Client: Our target is a universal stress protein from Halarsenatibacter silvermanii: MEKILLAYDGSETCDKAVGKVSELAQDLNASVTVITVVESATSAPSLQNGYSSQREEKAREMAEKCAERIGIENVNIIAKEGNPAHLICNEAEKGDFDLVVMGERGKSRIKRFLIGSTTEKVVRQSKKSVMVVK

The starting binder is a nanobody: QVQLVESGGGLVQAGGSLRLSCAASGFISSKAIMHWYRQAPGKEREWVAAIFLRNSNTHYADSVKGRFTISRDNAKNTVYLQMNSLKPEDTAVYYCNVYQIDSDDPADDYWGQGTQVTVSS

Predicted structure:
């Protein structure tokens, strides 16, 4: 276990995933990459590349703050706009990650017995091991 | 509730040294991570160093590695930042932070008020 991809969306449930990644990275001497994907605005007018860059920059800021909280050296950042489950799975394959770590639920809605839709899709679609932190 | 108080800041010439202290009161989990951050005027707050209370492992931002040392004194519930070979770009307000990984409480982060460090050329 050498490369960990943390999918971070800023939700409270995702914050427990941050803590678990901090422990694992130290115990396994593993590298960490934080990926934050912001969904495209479905109702936004087609703002040009400038608006899309601003959304990615905000995603990057979120991921950078997450990386600082992990508290180890050389945490890598991936910030993208698009479909979260697709991009998370694609980056896990492209980067040859050993483990994808996610929170049980995201920002949109809390269902006490069910995992979030992005998390469910990543678990079903990823060819990599996925850890869901409750 | 955790409260953090930083001290030890001041004015120092380039090449000099300072030692910052962060005194904590209240309960701190044995799995907490204690951090130092800094914020220069007009810039975002940036991470400087961390110490993991579970195993006392230390980690540093590239910009301070080899010059700064984070350490702790369990008996006093205090974390230190020894800053050597100071440069003008180290000028900032330095903040102590505690991140409690295993807390059942809603508040996971605690911040001090900050201490000013000014490095003159």
């Amino acid at each position: 276990m050498e490369k960990i991809l943390l999918a971070y969306d800023g939700s409270e449930t995702c914050d427990k995933a941050v803590g678990k990644v901090s422990e694992l990275a130290q115990d396994l001497n593993a590298s960490v990459t934080v990926i934050t994907v912001v969904e495209s605005a479905t109702s936004a007018p087609s703002l040009q590349n400038g608006y899309s860059s601003q959304r990615e920059e905000k995603a990057r800021e979120m991921a950078e703050k997450c990386a600082e909280r992990i508290g180890i050296e050389n945490v890598n950042i991936i910030a993208k706009e698009g479909n979260p489950a697709h991009l998370i799975c694609n980056e896990a394959e492209k980067g040859d990650f050993d483990l994808v770590v996610m929170g049980e639920r995201g920002k949109s809605r809390i269902k006490r017995f069910l995992i979030g839709s992005t998390t469910e899709k990543v678990v079903r679609q990823s060819k990599k091991s996925v850890m869901v932190v409750k | 509730q955790v409260q953090l108080v930083e001290s030890g800041g001041g004015l120092v010439q380039a090449g000099g040294s300072l030692r910052l202290s962060c005194a904590a009161s209240g309960f701190i989990s044995s799995k907490a991570i204690m951090h130092w951050y800094r914020q220069a005027p007009g810039k975002e707050r940036e991470w400087v160093a961390a110490i993991f209370l579970r195993n006392s492992n230390t980690h540093y931002a590239d910009s301070v590695k080899g010059r700064f040392t984070i350490s702790r004194d369990n008996a006093k519930n205090t974390v230190y930042l020894q800053m050597n070979s100071l440069k003008p770009e180290d000028t900032a307000v330095y903040y102590c932070n505690v991140y409690q990984i295993d807390s059942d409480d809603p508040a996971d982060d605690y911040w001090g008020q900050g201490t000013q460090v000014t490095v003159s050329s």

How does it sit?

Consultant: It covers two helical stretches and an adjoining loop. Every structure and binding change here is a computed prediction rather than a measurement. Numbering runs sequentially along each chain, without an antibody scheme.

In the binder's CDR2, Phe52 and His59 lie against the target's Gly71 and Ile72. Asn57 and His59 hydrogen-bond to target Gln26, and Arg54 pairs with target Asp27. In CDR3, Tyr99 and Ile101 cover the target helix at Val18 and Gly19, while Asp109 forms a salt bridge with target Arg69. Framework residues Tyr37 and Trp47 rest on target Glu68.

Client: Tell me whether N57I raises, lowers or preserves binding.

Consultant: It lowers predicted binding. Isoleucine cannot make Asn57's hydrogen bond to target Gln26, which may be why the mutant has no dependable placement. The start remains our working design.

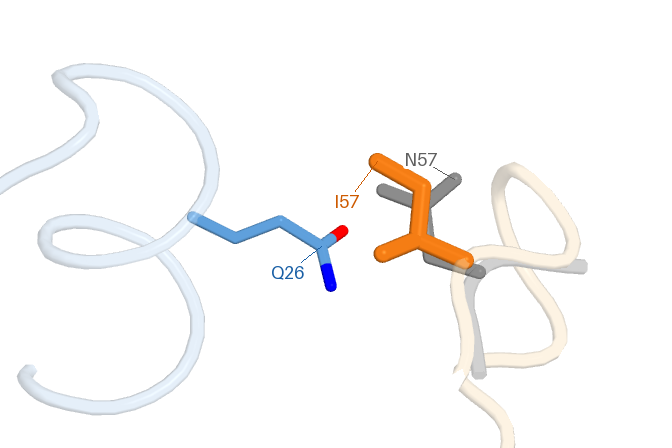
N57I beside target Gln26, with the old side chain gray, the new one orange and target residues blue. Only one of the repeated predictions is pictured each time, with dashes for its possible hydrogen bonds; the description keeps to bonds found in a majority of the models.

Client: Your verdict on K31R+F52N: help, hindrance or neither?

Consultant: A predicted hindrance. Binder Lys31 only grazes target Glu23, whereas Phe52 fits against target Ser22, Gln26, Gly71 and Ile72. Losing that ring is the likelier cost, but the swaps come together and their new contacts are uncertain.

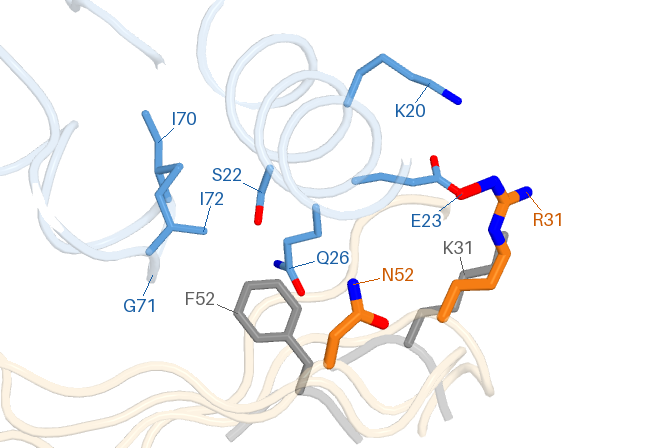
K31R+F52N, with target Ser22, Glu23, Gln26 and Ile72.

Client: Is binding better after N57V, or not?

Consultant: It's predicted to be worse, with no clear binding arrangement. Valine is smaller than isoleucine but just as unable to hydrogen-bond to target Gln26, suggesting that the missing amide matters more than bulk.

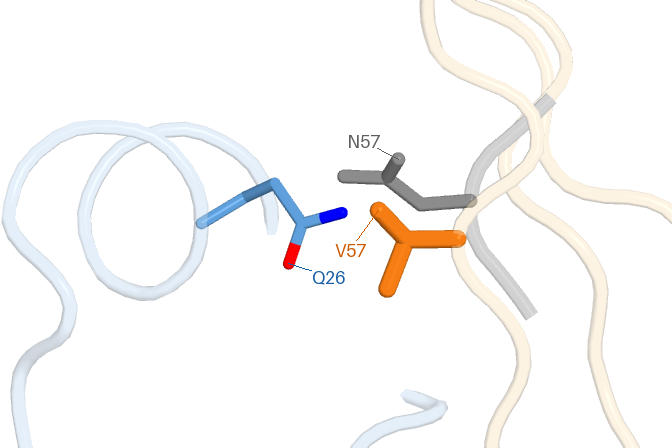
N57V beside target Gln26.

Client: Does Y99W+D109E weaken the interaction?

Consultant: No, the modelled interaction tightens, and this becomes the working design. Binder Trp99 gives up tyrosine's hydrogen bond to the target's Asp15 backbone, but covers target Gly19 as well as Val18 and Arg69. Glu109 keeps the salt bridge to that arginine. Elsewhere, binder Ile101 reaches target Glu23, and binder Lys65 loses its pairing with target Glu73. A broader ring plausibly suits the surface glycine leaves open, though neither swap can take sole credit.

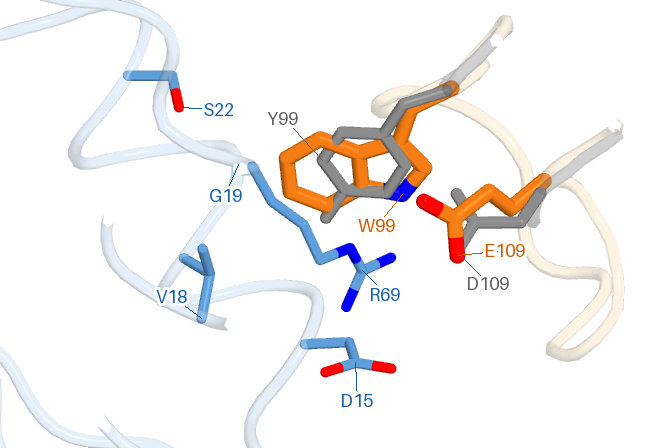
Y99W+D109E, with target Asp15, Val18, Gly19 and Arg69.

Client: Does R54K raise, lower or preserve binding?

Consultant: It roughly preserves predicted binding. Lysine keeps the salt bridge to target Asp27 and adds one to target Glu23, while binder Ile101 loses touch with that glutamate. Either positive side chain seems to suit this acidic patch. The working design keeps Arg54.

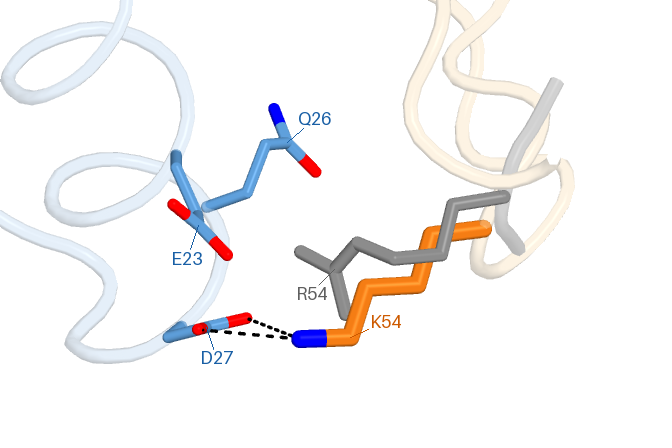
R54K, with target Glu23, Gln26 and Asp27.

Client: Is H35N+H59K a help, a hindrance or neither?

Consultant: A large hindrance, as computed. Binder His35 leans on target Arg69 and hydrogen-bonds to its backbone. His59 lies along the target loop, bonding to the target's Gln26 and Glu73. The replacements cannot be placed reliably. They may lack histidine's combination of a flat face and well-positioned polar atoms, but I can't divide the blame.

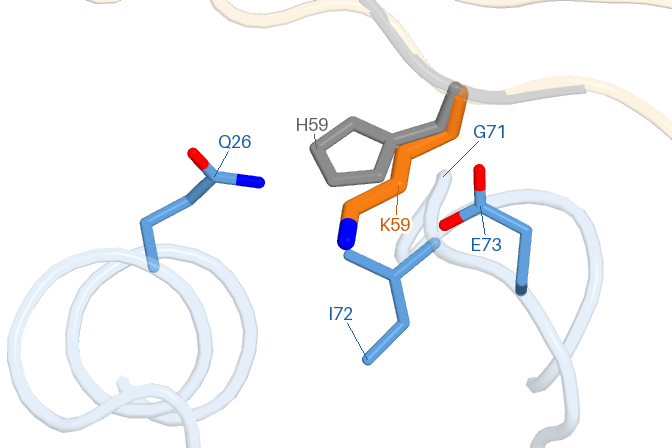
H59K laid onto the earlier design's pose, with target Gln26, Gly71, Ile72 and Glu73.

Client: Is binding any better with N57E+D104Y?

Consultant: No, it's predicted to be far worse. The swaps replace Asn57, which bonds to target Gln26, and Asp104, which pairs with target Lys16. Tyrosine cannot keep that salt bridge, and glutamate brings negative charge toward an already acidic region. Either could hurt, and no trustworthy pose emerges to settle it.

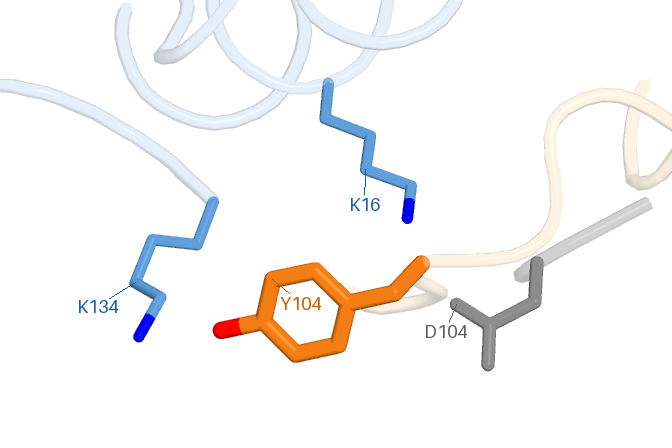
D104Y, with target Lys16 and Lys134.

Client: Does I101W weaken the interaction?

Consultant: No, the predicted interaction tightens greatly, and the working design takes on Trp101. Like isoleucine, it contacts target Gly19 and Glu23. Since glycine has no side chain, I infer that the wide indole covers the exposed helix more fully. Binder Trp99 also gains contact with target Asp15, and binder Lys65 recovers its salt bridge to target Glu73.

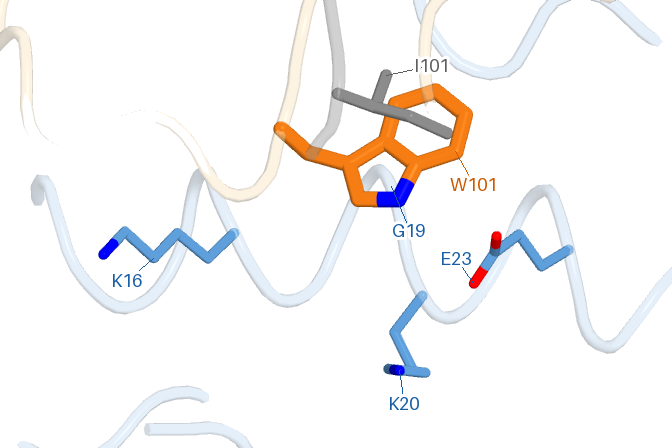
I101W, with target Lys16, Gly19, Lys20 and Glu23.

Client: Would W99Y+W101H raise binding, lower it or preserve it?

Consultant: Lower it, by prediction. Binder Tyr99 restores the hydrogen bond to the target's Asp15 backbone, but His101 keeps only target Gly19, losing Glu23. The recovered bond apparently doesn't make up for shrinking both rings.

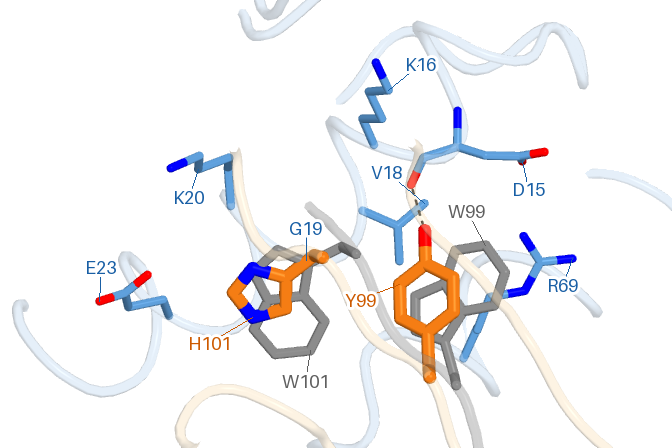
W99Y+W101H, with target Asp15, Gly19, Glu23 and Arg69.

Client: How do you judge W99K: help, hindrance or neither?

Consultant: A severe predicted hindrance. Binder Trp99 rests against target Asp15 and Arg69, while the lysine mutant finds no convincing fit. It removes a broad packing surface and could put a positive charge beside that arginine.

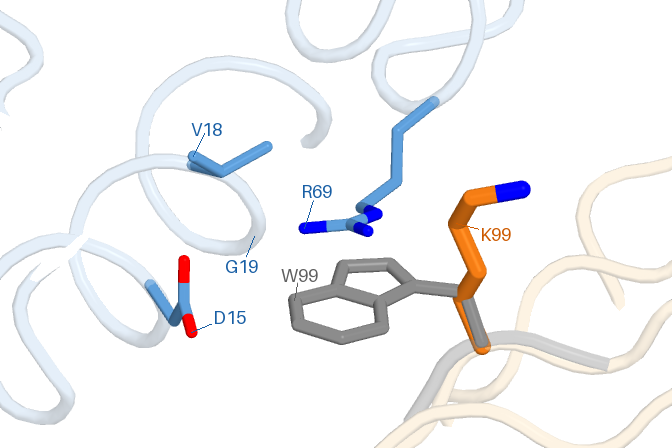
W99K laid onto the earlier design's pose, with target Asp15, Val18, Gly19 and Arg69.

Client: Is binding better after K31R+F52Y, or not?

Consultant: Better, the prediction says, and both swaps join the working design. Binder Arg31 turns a glancing contact with target Glu23 into a salt bridge. Tyr52 stays against target Ser22, Gln26 and Ile72, trading contact with Gly71 for a hydrogen bond to the target's Ile70 backbone. Binder Arg54 also settles against target Glu23, and binder Asn55 bonds to target Gln26. The contrast with K31R+F52N argues for a ring at 52, although the working design has changed in between.

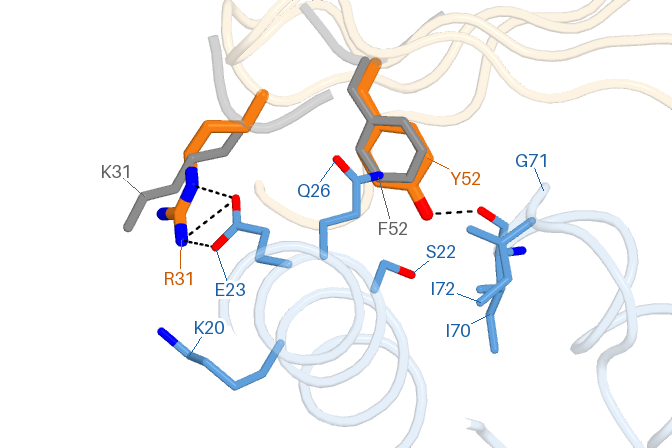
K31R+F52Y, with target Ser22, Glu23, Gln26, Ile70 and Ile72.

Client: Does R54K+W101N weaken the interaction?

Consultant: Yes, it sharply weakens the computed interaction. Binder Arg54 pairs with target Glu23 and Asp27, but lysine now hardly reaches Asp27. Asn101 merely brushes target Gly19, where tryptophan spans Gly19 and Glu23. R54K alone is about neutral in an earlier design, so I suspect mainly the lost tryptophan.

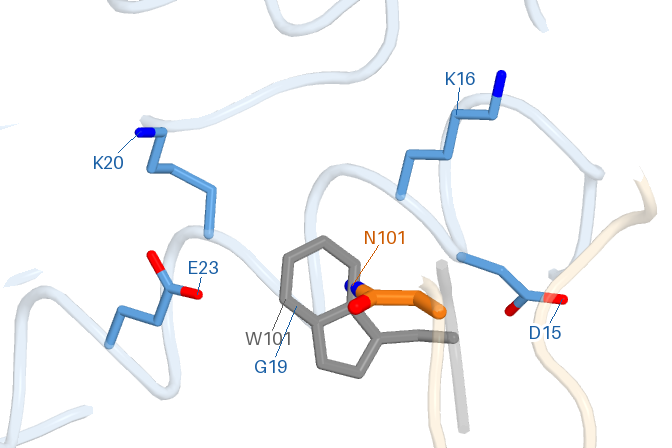
W101N, with target Gly19, Lys20 and Glu23.

Client: Say whether W99E raises, lowers or preserves binding.

Consultant: It lowers predicted binding steeply. The packing of binder Trp99 against target Val18, Gly19 and Arg69 gives way to an uncertain pose. Glutamate might seem a natural partner for that arginine, but both charges fare badly here, which points to a need for the ring.

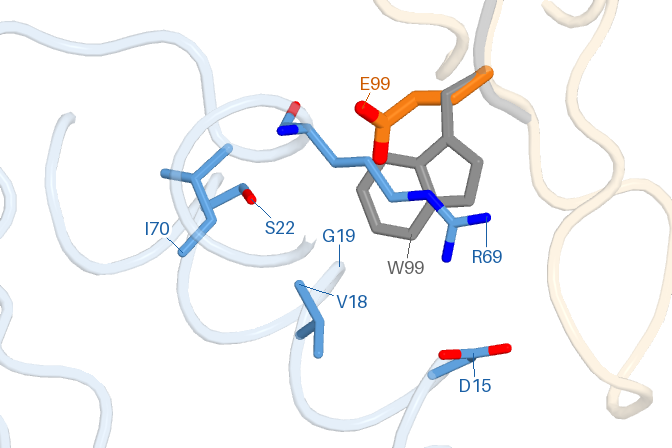
W99E laid onto the earlier design's pose, with target Asp15, Val18, Gly19 and Arg69.

Client: What's the verdict on H59F+D108E: help, hindrance or neither?

Consultant: A major hindrance, as modelled. Binder Phe59 still lies along the target loop but loses histidine's hydrogen bonds to target Gln26 and Glu73. Binder Asp108 sits near the like-charged target Asp15, whereas Glu108 makes no lasting contact. Binder Arg54 also loses its packing against target Glu23. The missing hydrogen bonds look the likeliest cause, though H59F isn't isolated.

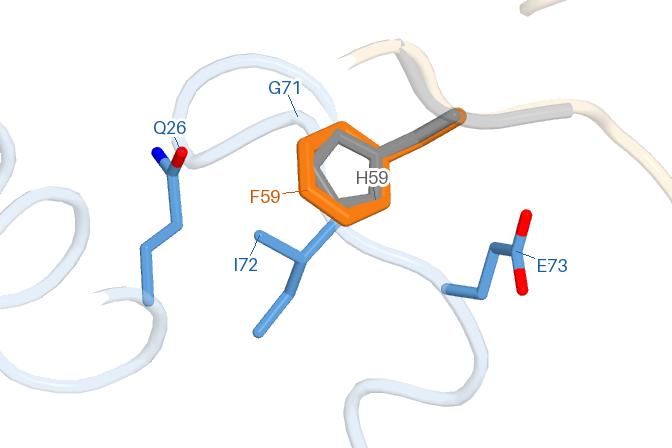
H59F, with target Gln26, Gly71, Ile72 and Glu73.

Client: Does binding improve with H59N+W99T, or not?

Consultant: It's expected to be much worse. Binder His59 links the target's Gln26 to its loop, and Trp99 spans target Val18, Gly19 and Arg69. Shorter side chains probably cannot bridge those gaps, but the mutant's placement is too doubtful to show it.

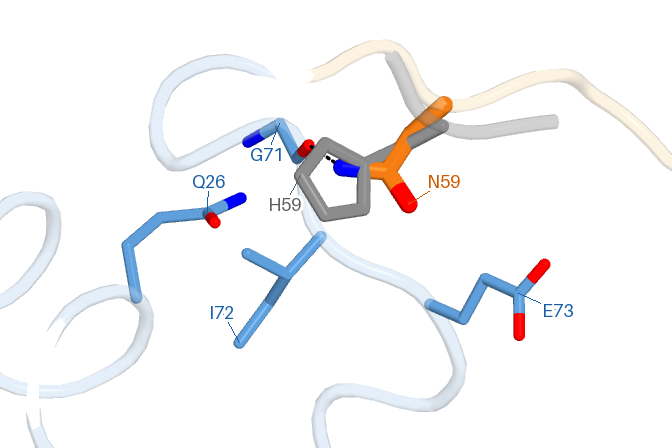
H59N, with target Gln26, Gly71, Ile72 and Glu73.

Client: Is the interaction weakened by Y52V+R54G?

Consultant: Yes, greatly, in the prediction, and no clear pose remains. Valine lacks the ring that meets target Ser22, Gln26 and Ile72, and the hydroxyl to reach the target's Ile70 backbone. Glycine cannot pair with target Glu23 or Asp27 and may loosen CDR2. Both swaps could contribute.

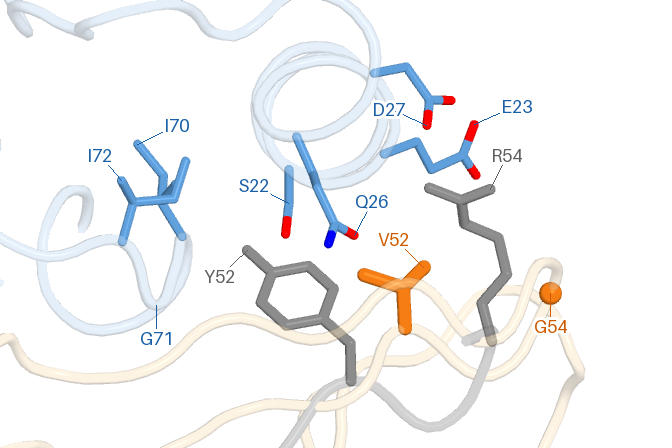
Y52V+R54G, with target Ser22, Glu23, Gln26, Asp27 and Ile70.

Client: Does I33D raise, lower or preserve binding?

Consultant: It lowers computed binding a great deal. Binder Ile33 only skims target Ser22, Arg69 and Ile70, so its contacts don't explain so large a drop. Perhaps aspartate buries a charge or unsettles neighbouring binder residues, but there is no reliable pose to check.

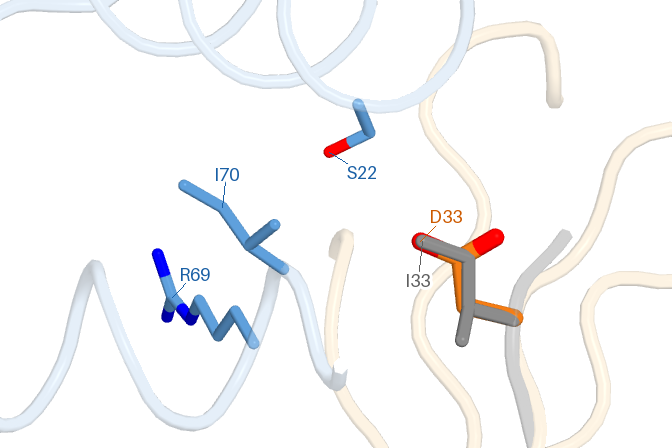
I33D laid onto the earlier design's pose, with target Ser22, Arg69 and Ile70.

Client: Which design comes out best overall?

Consultant: The one carrying K31R+F52Y+Y99W+I101W+D109E. It is predicted to bind far better than the start, with a confidently modelled interface. Its sequence is: QVQLVESGGGLVQAGGSLRLSCAASGFISSRAIMHWYRQAPGKEREWVAAIYLRNSNTHYADSVKGRFTISRDNAKNTVYLQMNSLKPEDTAVYYCNVWQWDSDDPADEYWGQGTQVTVSS

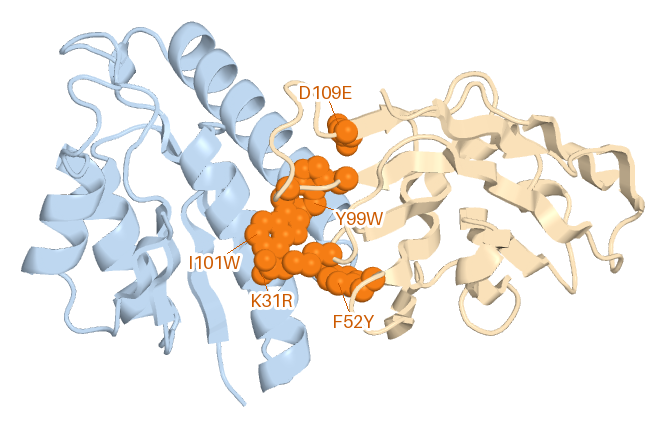
The whole final complex, with the target pale blue, the binder pale orange and side chains that differ from the start as orange spheres.

Client: So what does this target want from a binder?

Consultant: The predictions favor broad aromatic side chains at binder positions 99 and 101, covering the target around Val18, Gly19, Glu23 and Arg69. Trp101 has the cleanest support, since its gain comes from a single swap.

Near the target's Gln26 and loop, they favor residues that also hydrogen-bond: the binder's Tyr52, Asn57 and His59. Charges should complement the surface, with positive side chains at binder 31 and 54 facing target Glu23 and Asp27, and an acid at 109 facing target Lys65 and Arg69. Binder His35 looks worth keeping too, though many of these preferences rest on paired swaps.

They argue against shrinking the rings at binder 52, 99 or 101, putting either charge at 99, or placing aspartate at 33. They also disfavor purely hydrophobic side chains at 57 and 59, where packing seems no substitute for hydrogen bonds.